# Mutating a nanobody against an archease domain-containing protein

The surface this nanobody covered on its target, an archease domain-containing protein from a Caldisericota bacterium, was built around a β-strand with backbone groups available for hydrogen bonding. Beside the strand lay part of a helix and loops carrying hydrophobic side chains. Nothing here was measured: every structure and every effect on binding is a computed prediction.

Target sequence: MPIEEIKHTADIGIKVTGNSIEEVFSEAAKGVVNVAIEGKVEGDEEVHSFEFNGDTKEDLLVEWLNEVLYFLYEKGLVFKNLKKIVFVGEKVMIEAKFLKPENINYLLEIKSATYHNLKIEEKGKGFEVTVIFDT

Starting nanobody: QVQLQESGGGLVQAGGSLRLSCAASGSTKNILVMGWYRQAPGKEREQVAGITINGATFYADSVKGRFTISRDNDTVYLQMNSLKPEDTAVYYCAATNWLNGFDPSDINYWGQGTQVTVSS

Predicted structure:
């Protein structure tokens, strides 16, 4: 099956801007939530810590977003905000707050973040990236 | 494989109201933003309003307070109040699979357009 045919039927995109790479990671995760679920989420707060390794910031972003998706669909935990994010060498260390609601109203099923055309670009004073997701 | 069908255009006096509708059909599950563009004679197509899959709305400055976008399933409505002659244009429904990307180059699907004419 041609790759372009798959893009037309199974893909969505989220355009993300931020004043820093750290903000891009936060805004991308919020974008996933905004596409995936309906309404305002309330519930008990949980703080979770993550460490990802990757050769590029793009690699780290994909790892992060796939973990956000895993938490959403497999653990019922909805990303709320970053508490801490630190880049050290080829690692990113993330501390993030999630909500554990009783019920989640899903709008769309997102399977994974992809590497398709993925590049974090500096634009003016900030950064932008488009992340394509399999659905 | 998404089709957008506008309706509700027409002739109206200045100060009047009109409601546009856009029904999306086909493979609509991945539509993340729907909205409206317009094009007056001799001008470039410009964004009017949009609504996201989760209900967030946005408007061009020239229409804020007068136009209201809303959504019911795969149908989007544009309520246009306090119409002015400068609102005269062809109004195009637009839809995209991109969140936070509603520039013309981001649009995956365009409607055929519906004429709105505001007479003085």
């Amino acid at each position: 099956m041609p790759i372009e045919e798959i893009k037309h039927t199974a893909d969505i995109g989220i355009k993300v801007t931020g004043n820093s790479i750290e903000e891009v990671f936060s805004e991308a995760a919020k974008g996933v939530v905004n596409v995936a679920i309906e309404g305002k989420v309330e519930g008990d707060e949980e703080v979770h810590s993550f460490e990802f390794n990757g050769d590029t910031k793009e690699d780290l972003l994909v790892e992060w977003l796939n973990e956000v998706l895993y938490f959403l669909y497999e653990k019922g935990l909805v990303f709320k905000n970053l508490k801490k994010i630190v880049f050290v060498g080829e690692k990113v260390m993330i501390e993030a707050k999630f909500l554990k609601p009783e019920n989640i109203n899903y709008l769309l099923e997102i399977k994974s973040a992809t590497y398709h055309n993925l590049k974090i670009e500096e634009k003016g004073k900030g950064f932008e990236v488009t992340v394509i997701f399999d659905t | 494989q998404v089709q957008l069908q506008e309706s509700g255009g027409g002739l109206v006096q200045a100060g009047g109201s009109l409601r546009l509708s856009c029904a999306a059909s086909g493979s609509t599950k991945n539509i993340l933003v729907m909205g409206w563009y317009r094009q007056a004679p001799g001008k470039e197509r410009e964004q009017v309003a949009g609504i996201t899959i989760n209900g967030a709305t946005f408007y061009a400055d020239s229409v804020k307070g007068r136009f209201t976008i809303s959504r019911d399933n795969d149908t989007v409505y544009l309520q246009m109040n306090s119409l002015k002659p400068e609102d005269t244009a062809v109004y195009y429904c637009a839809a995209t699979n991109w969140l936070n990307g509603f520039d013309p180059s981001d649009i995956n699907y365009w409607g055929q357009g519906t004429q709105v004419t505001v007479s003085s």

Numbering is sequential along each chain and follows no antibody scheme. At the start, the binder's CDR3 paired with the target strand through backbone hydrogen bonds, from N97 to target G13 and from L99 to target G13 and K15. CDR1 rested against target I12 and V35, while CDR2 reached target N34 and L107. In each round, a script mutated the best design so far, called the parent.

## Round 1: W98R and L99I

With W98R and L99I, the modelled complex seemed more loosely bound. In the parent's CDR3, W98 lay against target G13, T130 and I132, and L99 against target I14, G31 and V35. The variant could not be placed reliably, so its contacts were unknown. Either the new charge or isoleucine's branching near the backbone may have disturbed the fit. Neither mutation was kept.

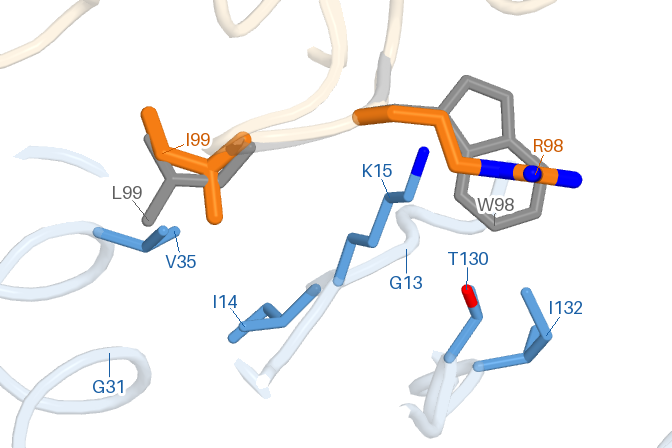
Binder W98R and L99I near target G13, I14, V35 and I132, with old side chains gray, new ones orange and target residues blue. Here and below, any dashes link polar atoms that lie close in one sampled model; the discussion ignores those that don't recur across predictions.

## Round 2: N97K and L99S

Engineered into the parent, N97K and L99S greatly loosened predicted binding. Both positions had paired with the target strand, and no dependable binding arrangement emerged for the variant. Serine would leave leucine's hydrophobic patch largely uncovered, a plausible cost, though the lysine may also have contributed. The parent stayed.

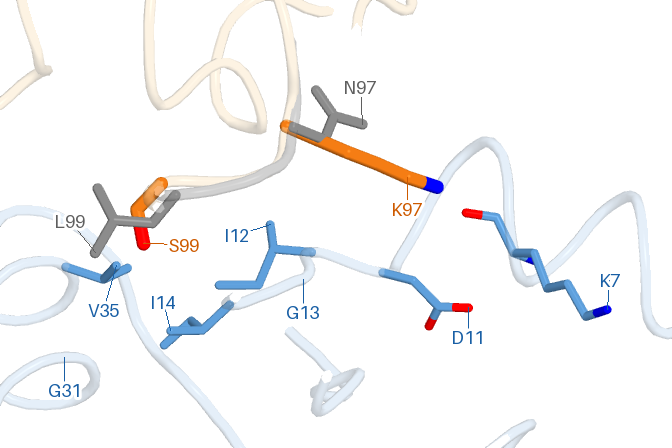
Binder N97K and L99S, overlaid on the parent's pose near target D11, I12, G13 and V35.

## Round 3: I53D and L99I

In the predictions, I53D with L99I appeared to compromise binding severely. I53 in CDR2 had touched target L107, an unpromising partner for aspartate, but the variant's position on the target was too uncertain to interpret. L99I had now featured in two losses without being tested alone, so its share remained unclear. The pair was dropped.

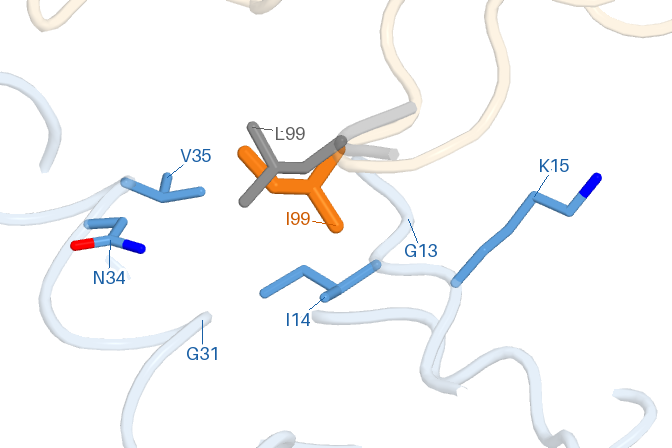
Binder L99I, superimposed on the parent's pose beside target I14, G31, N34 and V35.

## Round 4: W98V

Next came W98V, and predicted affinity improved. Valine retained the contact with target G13 while giving up tryptophan's contacts with target T130 and I132. Those were apparently dispensable, and a compact residue that favors extended backbones may have suited the strand pairing better. W98V was carried forward.

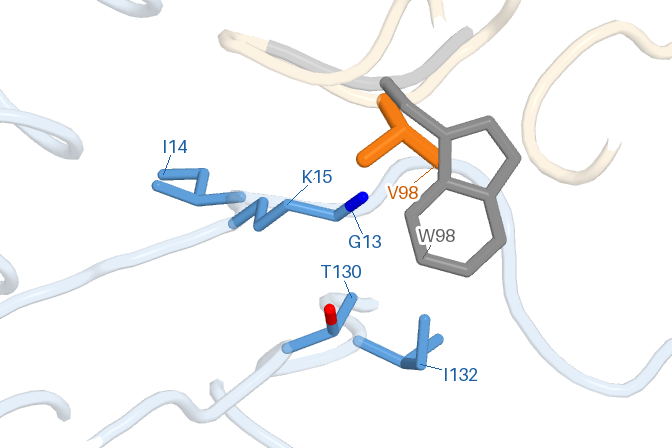
Binder W98V with target G13, K15, T130 and I132.

## Round 5: N30R

N30R brought no real change in predicted binding. In CDR1, asparagine had touched target I12 and hydrogen-bonded to T135 and the D11 backbone. Arginine kept the I12 and T135 interactions, moved the backbone bond to target A10 and lay against A10 and L108. Binder V98 also reached target K15. The extra contact gave no evident advantage, and N30 stayed.

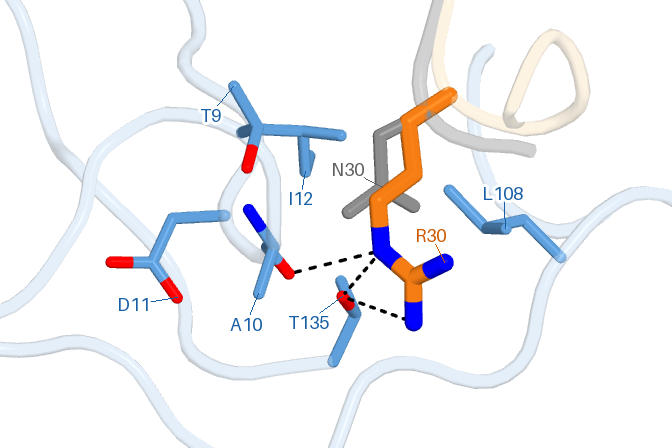
Binder N30R among target A10, D11, I12, L108 and T135.

## Round 6: K29G and N97Y

The K29G, N97Y variant showed reduced binding in the model. Glycine lost most of the contact that binder K29 had made with target L108. Tyrosine at 97 still met target I12 and G13 but lacked asparagine's hydrogen bond to the D11 backbone. Elsewhere, binder V98 gained contact with target K15, and L99 lost target G31. Either mutation could have been responsible, and both were discarded.

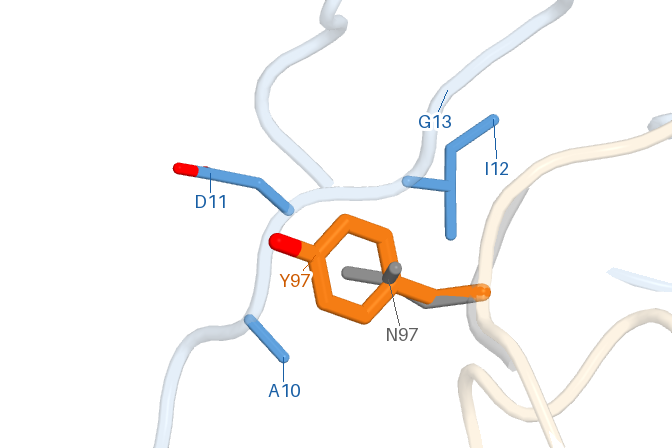
Binder N97Y beside target A10, D11, I12 and G13.

## Round 7: N30Y and L99Y

With N30Y and L99Y, the predicted complex seemed more tightly bound. Y30 exchanged asparagine's hydrogen bonds for packing across target A10, I12, L108 and T135. Y99 preserved the strand pairing and the contacts with target I14 and V35, and touched N34 instead of G31.

Binder N54 and N100 lost their hydrogen bonds to the backbones of target N34 and K15, respectively. Broad aromatic coverage may have outweighed those losses, although neither tyrosine could be credited separately. Both entered the parent.

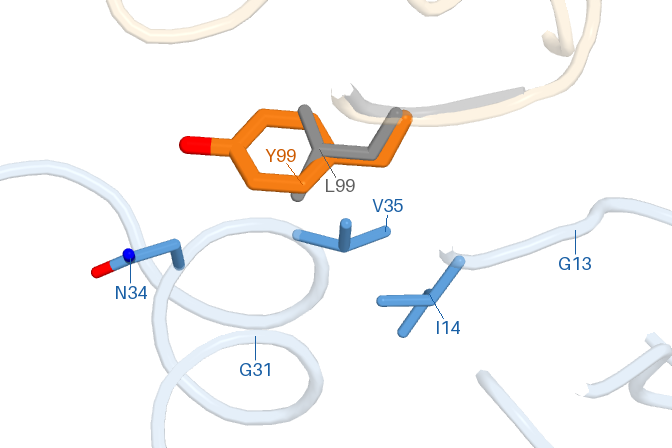
Binder L99Y against target I14, G31, N34 and V35.

## Round 8: Y99G

Introduced into the new parent, Y99G sharply weakened computed binding. Glycine maintained the backbone bonds to target G13 and K15, but the packing against I14, N34 and V35 vanished. Binder N54 regained its bond to target N34 without rescuing the design. This single mutation suggested that strand pairing needed the support of a side chain covering the neighboring patch. Y99 was retained.

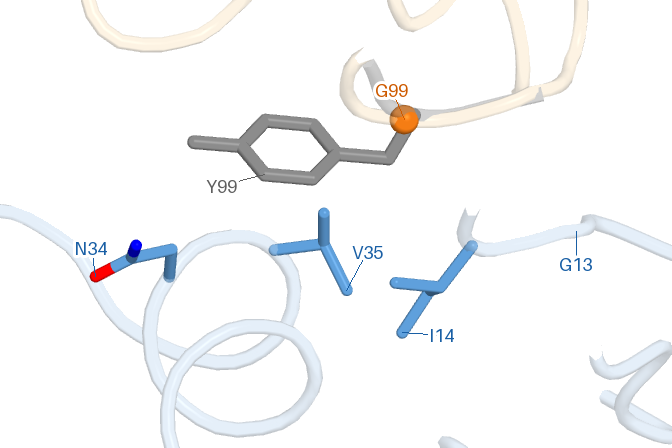
Binder Y99G with target G13, I14, N34 and V35.

## Round 9: A56R

As modelled, A56R appeared to be neutral. Neither alanine nor arginine at this CDR2 position made lasting contact with the target, which probably explains why the added bulk and charge were tolerated. It was not adopted.

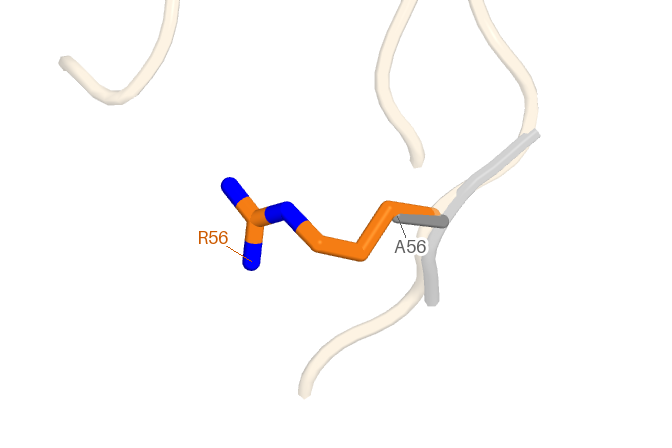
Binder A56R, with no target residue near enough to show.

## Round 10: G101D

G101D was tried, and predicted affinity held about level. Glycine in CDR3 had only grazed target K15, and aspartate found no stable partner. Binder D103 lost its salt bridge to K15, while in CDR2, I53 gained contact with target L107 and N54 packed against and hydrogen-bonded to target N34. These shifts may have cancelled out. The parent was unchanged.

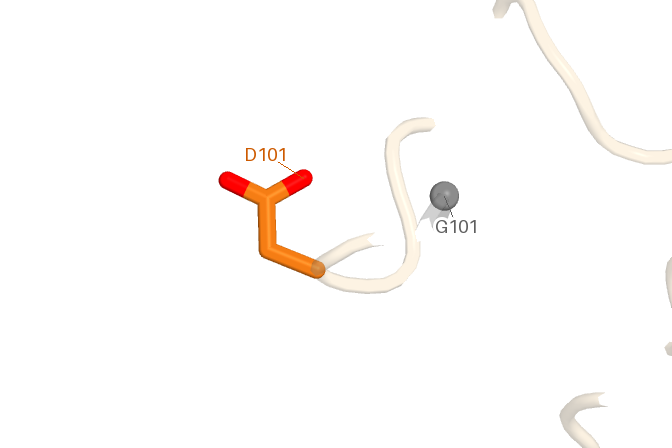
Binder G101D, with the parent overlaid on the new pose and no target residue within drawing range.

## Round 11: S27N

S27N left expected binding essentially unchanged. This CDR1 position did not consistently engage the target with either small polar side chain. Binder N54 recovered its hydrogen bond to the target N34 backbone, with no apparent benefit. Serine stayed.

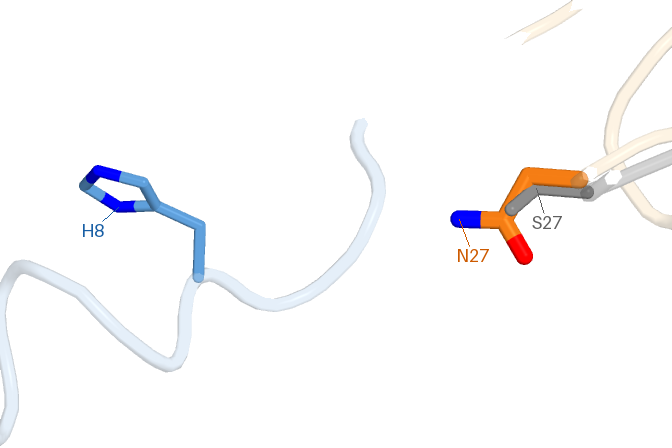
Binder S27N near target H8.

## Round 12: V33T

The V33T variant showed improved predicted binding. Threonine replaced a methyl group with a hydroxyl in CDR1, but neither residue held a contact with the target. The only new feature was binder D103 approaching target E128, a like-charge pairing that would ordinarily be unfavorable. The contacts therefore did not explain the gain. V33T joined the parent.

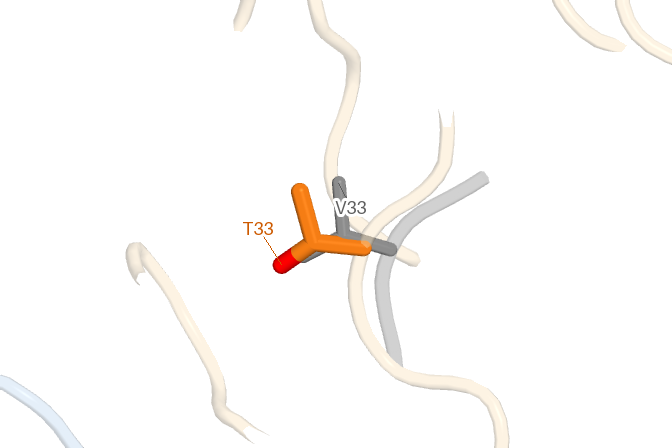
Binder V33T, with no target residue close enough to appear.

## Round 13: N97G and Y99V

With N97G and Y99V, the computed complex seemed far more loosely bound. The backbone pairing survived, but G97 lost the hydrogen bond to target D11 and the packing against I12. V99 reached target V35 but no longer I14 or N34. Binder V98 picked up target I14, while L32 lost target V35. As in round 8, smaller side chains seemed to leave the paired strand poorly supported, though here the two effects could not be separated. Both mutations were dropped.

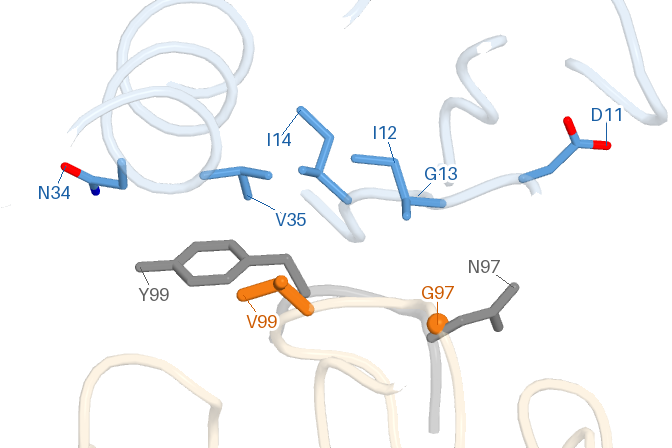
Binder N97G and Y99V along target D11, I12, I14, N34 and V35.

## Round 14: F58D and P104I

Built into the parent, F58D and P104I tightened predicted binding. Neither position 58 in CDR2 nor 104 in CDR3 made persistent target contact before or after. Binder N100, however, settled against target K15 and hydrogen-bonded to its backbone. Replacing proline might have let CDR3 adjust, but an indirect effect of D58 was also possible. Both were carried forward.

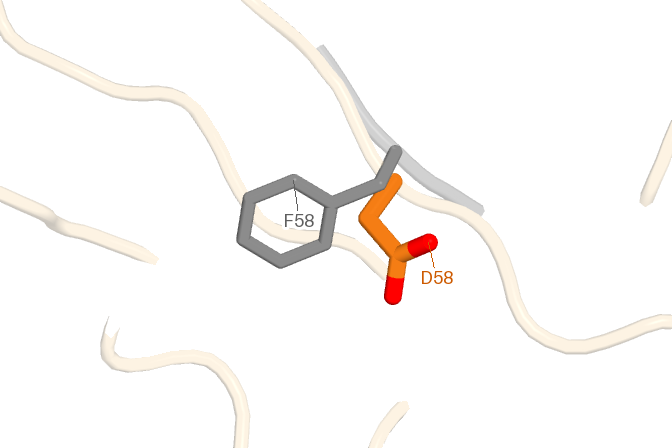
Binder F58D, too far from the target for any of its residues to be drawn.

## Round 15: L32S

According to the model, L32S appeared to compromise binding badly. Leucine in CDR1 had bridged target I12 on the strand and V35 on the helix, whereas serine only brushed V35. Binder N100 also lost its bond to the target K15 backbone, although V98 gained contact with target I14 and K15. A short polar side chain was probably a poor cover for this hydrophobic spot. L32 was kept.

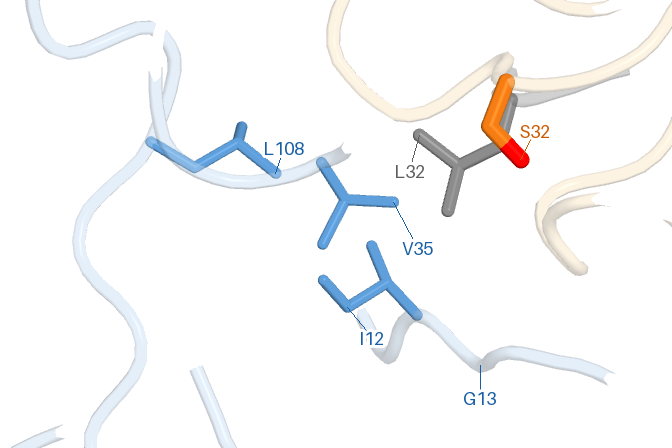
Binder L32S with target I12, G13, V35 and L108.

## The resulting design

The best design came from round 14 and carried N30Y, V33T, F58D, W98V, L99Y and P104I. It was predicted to bind far better than the starting nanobody, and its interface was modelled with confidence.

Final nanobody: QVQLQESGGGLVQAGGSLRLSCAASGSTKYILTMGWYRQAPGKEREQVAGITINGATDYADSVKGRFTISRDNDTVYLQMNSLKPEDTAVYYCAATNVYNGFDISDINYWGQGTQVTVSS

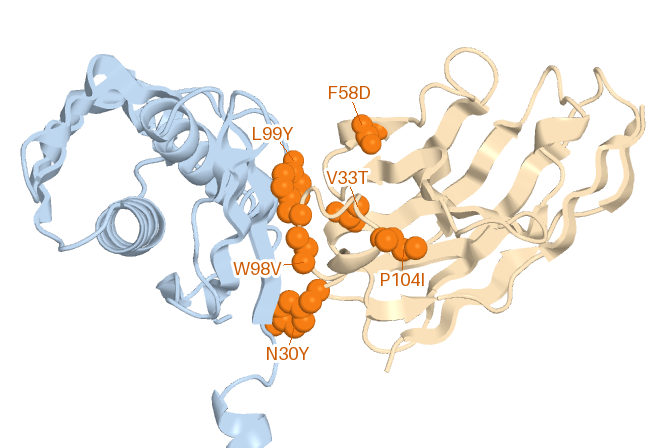
The whole final complex, with the target pale blue, the binder pale orange and side chains that differ from the start as orange spheres.

## What this target wants from a binder

The predictions favored a CDR3 that paired with the target backbone at G13 and K15 and reinforced that pairing with side chains. This meant asparagine at binder position 97 reaching target D11, compact valine at 98, and a large residue such as tyrosine at 99 covering target I14, N34 and V35. Binder N100 also held target K15, and the acidic D103 and D106 formed salt bridges with it.

In CDR1, the favored arrangement put hydrophobic L32 across target I12 and V35, with K29 and aromatic Y30 against target L108. Binder T33 and the D58 and I104 pair helped for less certain reasons, apparently indirectly.

Above all, the predictions argued against shrinking the side chains at binder positions 32 and 99. Replacing N97 also deserves caution, although it was only tried alongside other mutations. Adding charge at the peripheral positions 56 and 101 offered no predicted gain.